# Side-chain changes in a minibinder for an eIF4G3-like protein

The target is eukaryotic translation initiation factor 4 gamma 3-like from Characiphysae, possibly a single domain of it.

Target sequence: MEKHSKSIIEEFLHINDYKEVSHCVEELDQGEMLYVIVRVGVETTLERNQITRDHVGHLFHQLLQAGILSTSQFFKGFSETLEIADDMAIDIPYVWQYIAELVNPVLQEGGISLRELLIEFSKPLLPVARAGILFAEILQLLCKQMSQKEVEALWRDSKLSWADFLPETVDGNNFITEQP

Starting binder: SREERRERLREEIERLMEELRRRESGGGSRRTRERREEWYRFLRVLFIIFNKEEEFLEEALVILRAALAR

Folding the sequences together gives this model.
Amino acid sequence: MEKHSKSIIEEFLHINDYKEVSHCVEELDQGEMLYVIVRVGVETTLERNQITRDHVGHLFHQLLQAGILSTSQFFKGFSETLEIADDMAIDIPYVWQYIAELVNPVLQEGGISLRELLIEFSKPLLPVARAGILFAEILQLLCKQMSQKEVEALWRDSKLSWADFLPETVDGNNFITEQP
Amino acid sequence: SREERRERLREEIERLMEELRRRESGGGSRRTRERREEWYRFLRVLFIIFNKEEEFLEEALVILRAALAR
């Protein structure tokens, strides 16, 4: 699975055709293993340029929108990278900014809510105390690429509150655990 | 004016965030302190993003005052 996923990602980076790649992913007929495509896509592009990461982020959005990739597979693939991201930061100092670039398209296009992303990304990051730095990078990037009104709407629609991020709330491990 | 009111809210929120940060900076393990510093960075980003919206500023004030009262 991993070598096939890398071949698909590398071909996508060369051709930049979302529709062709979506067909290749469907033809794999590996539904439960599709999270590997996400993990490989993230890992392959961490040391590439921003345009490349933006394209892979949009690929993830297209796969989610088409129903080819489930949100659970998206989060599983990302979580496998996030679990080692603090170690990767030794060699890739801007890794948190690069991860933010990869998730930005799915947030902008409404494929995943901000609340859902923060809940799922906190799971691998709270043990290593890096959830705050990544979340700051995500919000800052959204503000650079969207209007401030649009980011405010994302925040309100996610039903997030300042209280969710206070240290005592986070230390109590009650971080945004209730869904409306 | 509404802008003057927003400026006063911003100044008070900055004061309260720094007070909350100082209150907790000397306690706990190294890992706990690092986690809290990362969350204070995130709270400052929220403040930077939303400092023009009076409703968000008022919400932040209520929440920060409650946290400091504990």

All structures and effects here are predictions from a structural model, plausible but never checked by experiment.

## Helix 1 and the hydrophobic face of helix 2

The first mutant is M17F+R31W. In the starting design, our initial baseline, M17 on binder helix 1 only grazes target W162, and R31 on helix 2 is just within reach of target V128 and A129. Predicted affinity is lower, so both changes are dropped. The mutant cannot be placed reliably on the target, which leaves no contacts to explain the loss or to say which bulky ring is responsible.

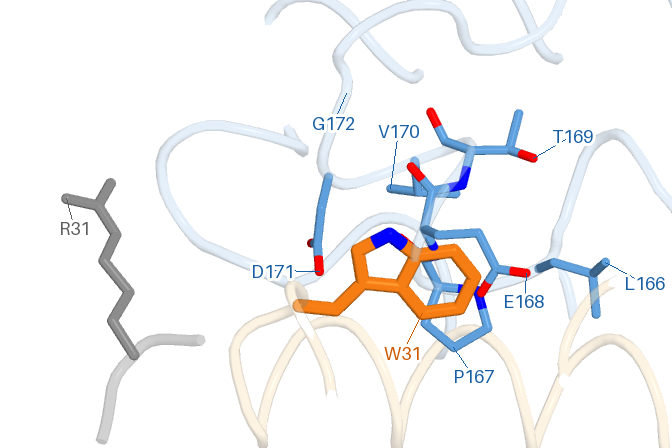
R31W laid onto the baseline pose near target P167, E168 and D171, with the old side chain gray, the new one orange and target residues blue. Throughout, dashed lines are the polar contacts of just the one model drawn; the description keeps to bonds found in a majority of the models.

L46F enlarges a helix 2 leucine that rests against target L139, W155 and W162. Predicted affinity is about the same, and the baseline stays. The phenylalanine keeps both tryptophans but leaves L139, and the binder shifts, moving its W39 away from target A131 and G132 and onto L166 and P167. The interface seems to make room for the ring by trading one set of contacts for another.

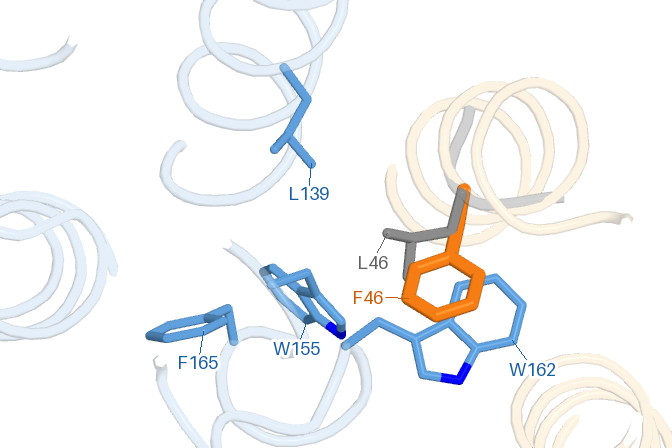
L46F with target L139, W155, W162 and F165.

Next is W39L+L46M+E53R. Binder W39 covers a broad patch including target G132, F135, F165 and F175, L46 sits as before, and loop residue E53 lies near the like charge of target E152. This mutant is expected to bind about as well as the baseline and is not kept.

In a shifted pose, L39 touches only target L166, M46 keeps the two tryptophans, and R53 forms a salt bridge with target E152 while approaching the positive R156. Gains and losses may cancel, or the large W39 may contribute less than its footprint suggests.

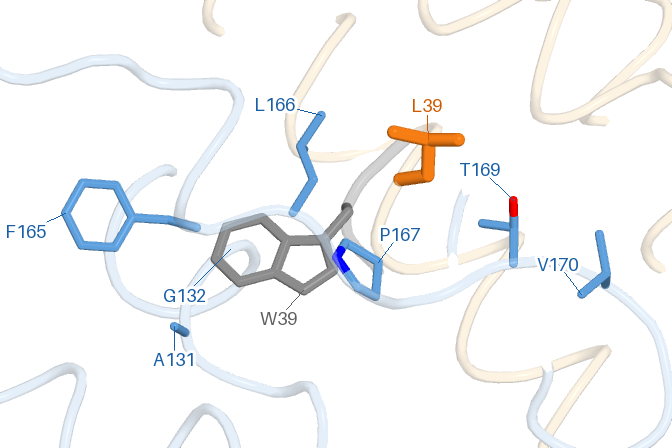
W39L with target G132, F165, L166 and V170.

F42L+L43I+F50L alters the middle and end of helix 2. F42 lies against target F135, A136, L139 and F165, L43 against W162 and F165, and F50 against E152 and W155. Predicted affinity is far lower, and the mutant is discarded. No dependable bound arrangement emerges. Shrinking two aromatic residues together plausibly removes too much buried surface, though the three changes cannot be separated here.

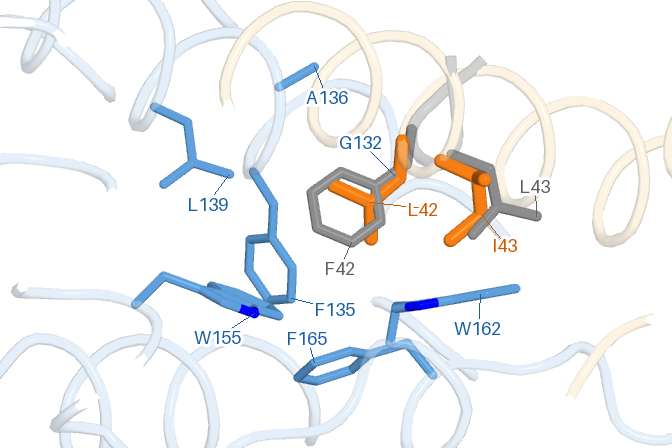
F42L and L43I among target F135, L139, W162 and F165.

## Helix 3 and the two ends of helix 2

In E34R+I63V+A66Q, only one of the replaced residues has steady partners: I63 on helix 3 contacts target W162, A163 and L166. E34 on helix 2 and A66 on helix 3 have none. The mutant is expected to be a stronger binder, and all three changes enter the baseline.

V63 keeps the isoleucine's partners, Q66 makes no lasting contact, and R34 lies against target R130 despite their shared positive charge. These contacts do not readily explain the gain, and no single change can take the credit.

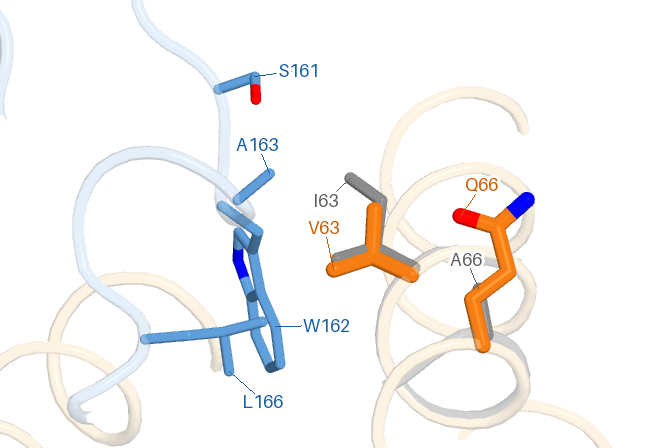
I63V and A66Q with target S161, W162, A163 and L166.

R34Y+I49R replaces that new arginine beside target R130, along with I49, which touches target L139 and C143 and hydrogen bonds through its backbone to Q148. A much weaker binder is predicted, so neither change survives. There is no trustworthy pose to inspect. Putting a charge where isoleucine meets nonpolar side chains could be costly, but so could losing R34.

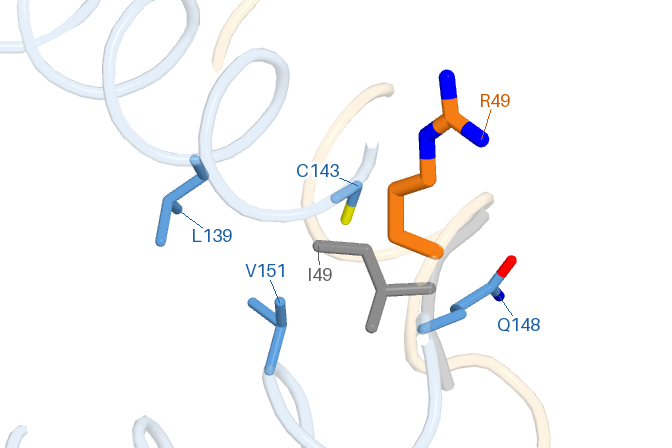
I49R with target L139, C143, Q148 and V151.

E38S+W39S trims two neighbors on helix 2. E38 forms a salt bridge with target R130 and touches I133, while W39 still spans the patch around target F135, F165 and F175. Predicted affinity is higher, and this becomes the baseline.

S38 hydrogen bonds to the backbone of target G132, and S39 touches P167. Nearby, the backbone of binder R34 gains a hydrogen bond to target R130, binder E37 takes over the R130 salt bridge, and binder R41 reaches target I133, although salt bridges to target D171 and R156 disappear. The smaller pair may let this stretch of helix settle more favorably. A residue with many contacts is not necessarily indispensable.

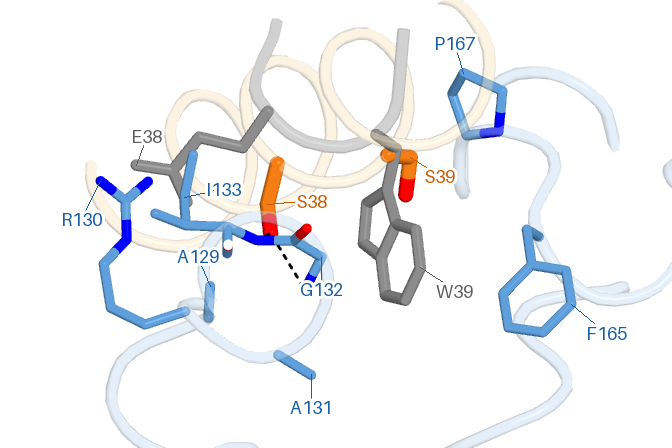
E38S and W39S with target R130, G132, I133 and P167.

L20E+R35A+V45N spans two helices. L20 on helix 1 has no steady target partner, R35 pairs with target E168, and V45 rests on target A136 and Q140. Predicted affinity falls sharply, and the baseline holds.

A35 touches target P167 but cannot make the salt bridge, and N45 keeps the valine's partners while adding a hydrogen bond to Q140. Binder R34 also loses a hydrogen bond to the backbone of target V128. E20 stays off the interface, where its charge might disturb the binder's own fold. Any of the three changes could contribute.

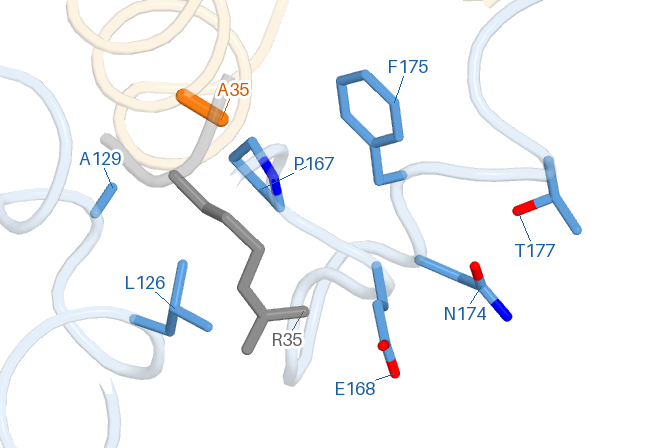
R35A with target L126, A129, P167 and E168.

## The tryptophan patch and the region around target R130

L46F comes up again, now on the baseline carrying the two serines, where L46 still contacts target L139, W155 and W162. This time predicted affinity is lower, and leucine stays. The ring again gives up L139, and binder R34 loses its bond to the V128 backbone of the target. The compensating contacts seen earlier do not appear, which may be why the same change is neutral in one background and costly in another.

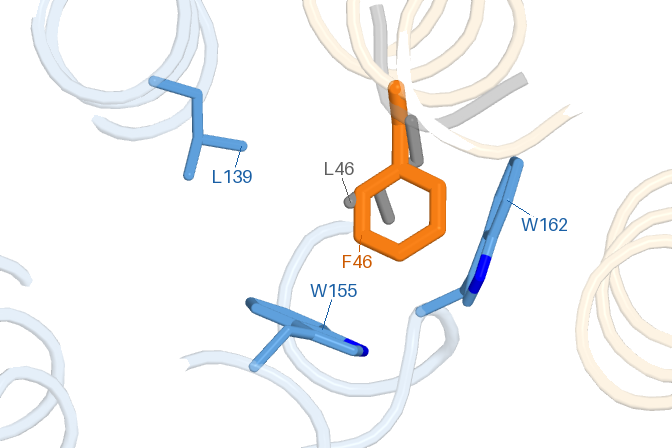
L46F beside target L139, W155 and W162.

R34F changes one residue near the start of helix 2. In this baseline R34 forms a salt bridge with target D86, hydrogen bonds to the V128 backbone, and lies along R130, which its own backbone also bonds to. The mutant is expected to be a far weaker binder and is set aside.

F34 still leans on target R130, but the polar links are gone, as is the salt bridge from binder E37 to R130. Since this change stands alone, it is good evidence that arginine's charge and hydrogen bond donors matter here more than bulk does.

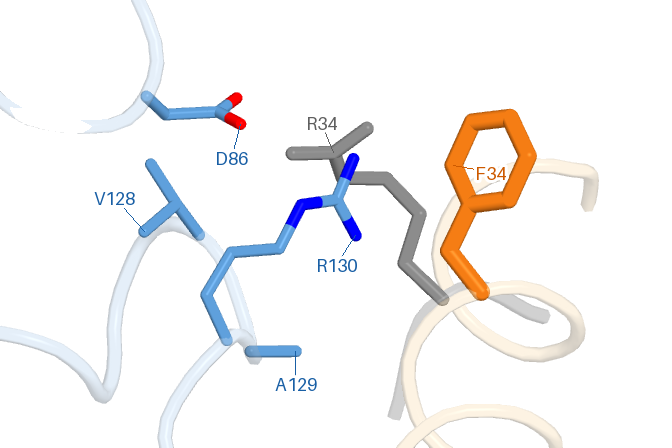
R34F with target D86, V128, A129 and R130.

L43I moves the branch point of a side chain that contacts target W162, F165 and L166. Predicted affinity is essentially unchanged, so the baseline keeps leucine. I43 holds on to W162 and L166 and lets go of F165, suggesting that this position tolerates a modest difference in hydrophobic shape.

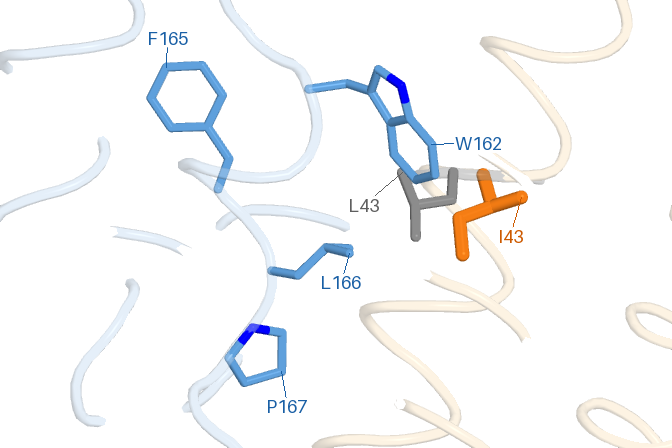
L43I with target W162, F165, L166 and P167.

L46V+E53D shortens both the leucine on target L139, W155 and W162 and the loop glutamate beside target E152. The prediction is for a weaker binder, and the pair is dropped. V46 reaches only W155, while D53 forms a salt bridge with target R156. Lost hydrophobic contact probably outweighs the improved charge pairing, although neither change is tested alone.

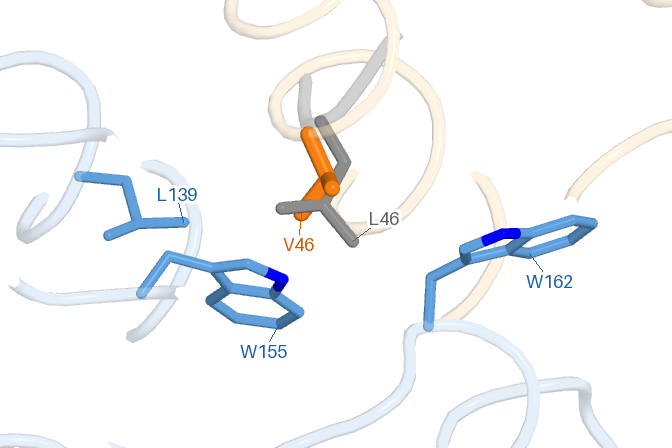
L46V with target L139, W155 and W162.

## Along helix 2, from edge to core

R41Y replaces a helix 2 arginine that lies over target I133 and A136, forms a salt bridge with E137 and hydrogen bonds to Q140. Predicted affinity rises, and Y41 joins the baseline.

The tyrosine keeps I133 and A136 without either polar link. On helix 3, binder E59 gains a hydrogen bond to target S161, and binder L64 meets target W162. A ring may cover the nonpolar I133 and A136 surface better than a flexible arginine does, and exposed salt bridges often contribute little because water competes for them.

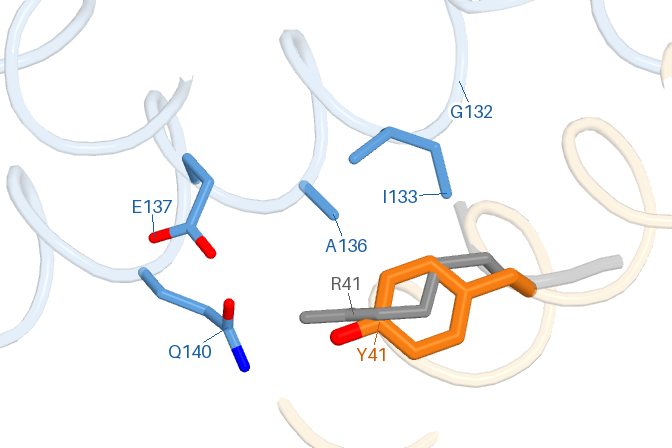
R41Y with target I133, A136, E137 and Q140.

F50K puts a positive charge at the end of helix 2, where phenylalanine contacts target V151, E152 and W155. Predicted affinity is much lower, so F50 remains. The lysine only brushes W155 and makes no salt bridge with E152. The binder also shifts, pulling its M17 off target W162 and its R36 and S39 off target P167. Despite the nearby acid, this site appears to need a broad hydrophobic surface.

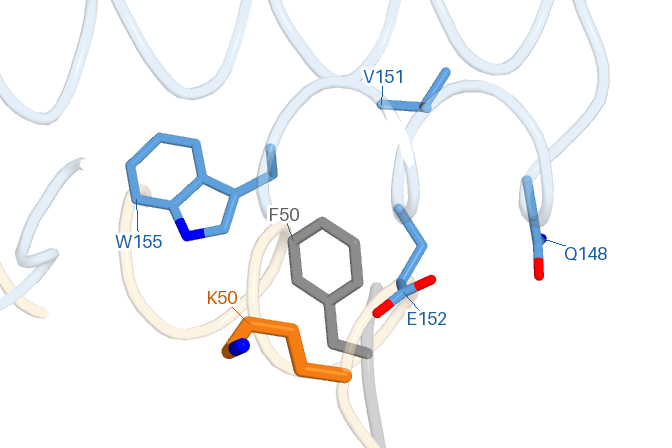
F50K with target Q148, V151, E152 and W155.

F50L swaps the same ring, with the same partners, for a smaller nonpolar side chain. It too is expected to be a far weaker binder and is not carried forward. L50 touches target E152, W155 and W162 but not V151, and the pose moves again, with binder M17, R34 and R36 each losing contact with a partner. Taken with the lysine result, this suggests that hydrophobicity alone is insufficient and that the ring's size and flatness help seat the whole binder.

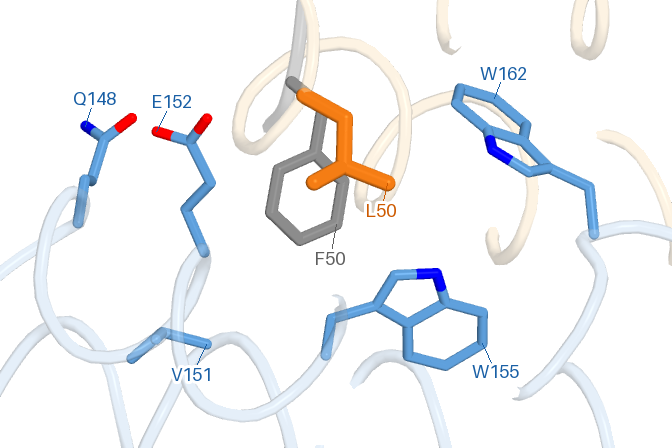
F50L with target V151, E152, W155 and W162.

R34A+L43I removes the arginine tied to target D86, V128 and R130 and reshapes the leucine on target W162, F165 and L166. Predicted affinity drops a long way, leaving the baseline in place. In the shifted pose, A34 only skims target A129 and R130, and I43 hardly reaches W162 and L166. Because L43I alone is neutral on the previous baseline, losing R34 is the likelier cause, in line with R34F.

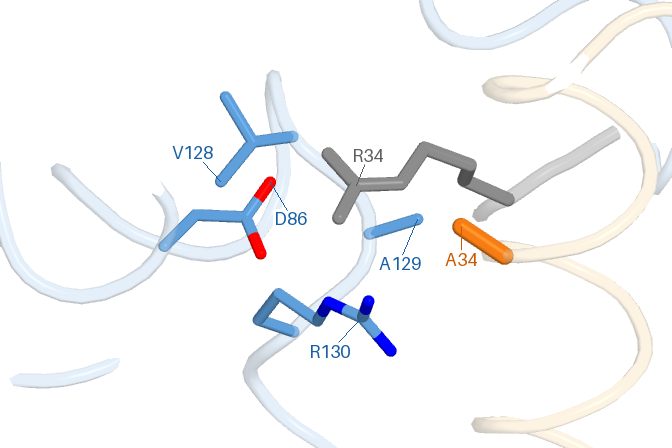
R34A with target D86, V128, A129 and R130.

## The whole interface

The best design is the one reached with R41Y. It carries E34R+E38S+W39S+R41Y+I63V+A66Q and is expected to be a far stronger binder than the start, with a confidently modelled interface.

Final binder: SREERRERLREEIERLMEELRRRESGGGSRRTRRRRESSYYFLRVLFIIFNKEEEFLEEALVVLRQALAR

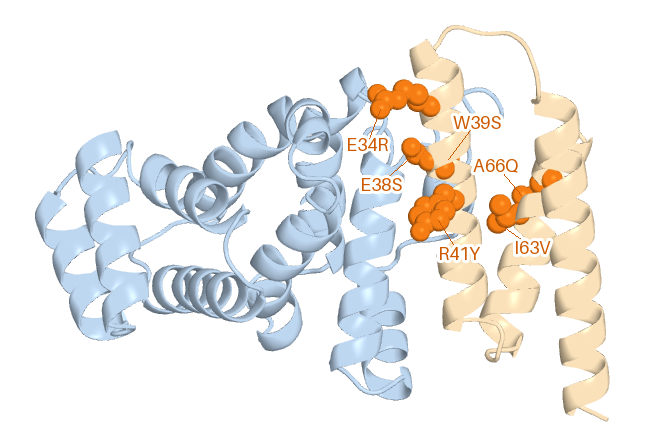
The final complex, with the target pale blue, the binder pale orange and side chains that differ from the start as orange spheres.

The predictions favor a hydrophobic stripe along binder helix 2. Phenylalanine at 50, against target V151 and W155, has the clearest support. F42 fills the patch around target F135, L139 and F165, and I49 meets L139 and C143, though neither is changed in isolation. Leucine suits position 46 beside target W155 and W162, and 43 accepts leucine or isoleucine. Helix 3 adds F56, A60, V63 and L64 around target W162.

Toward the start of helix 2, the favored chemistry is polar: arginine at 34 to reach target D86 and the V128 backbone, and small serines at 38 and 39, supported as a pair. At 41, tyrosine is preferred to arginine over target I133 and A136.

The predictions argue against replacing R34 with a nonpolar residue, trading F50 for lysine or leucine, or enlarging L46 once the serines are present. More tentatively, since the evidence comes from combined changes, they also disfavor shortening L46, putting a charge at 49 and giving up the salt bridge between binder R35 and target E168.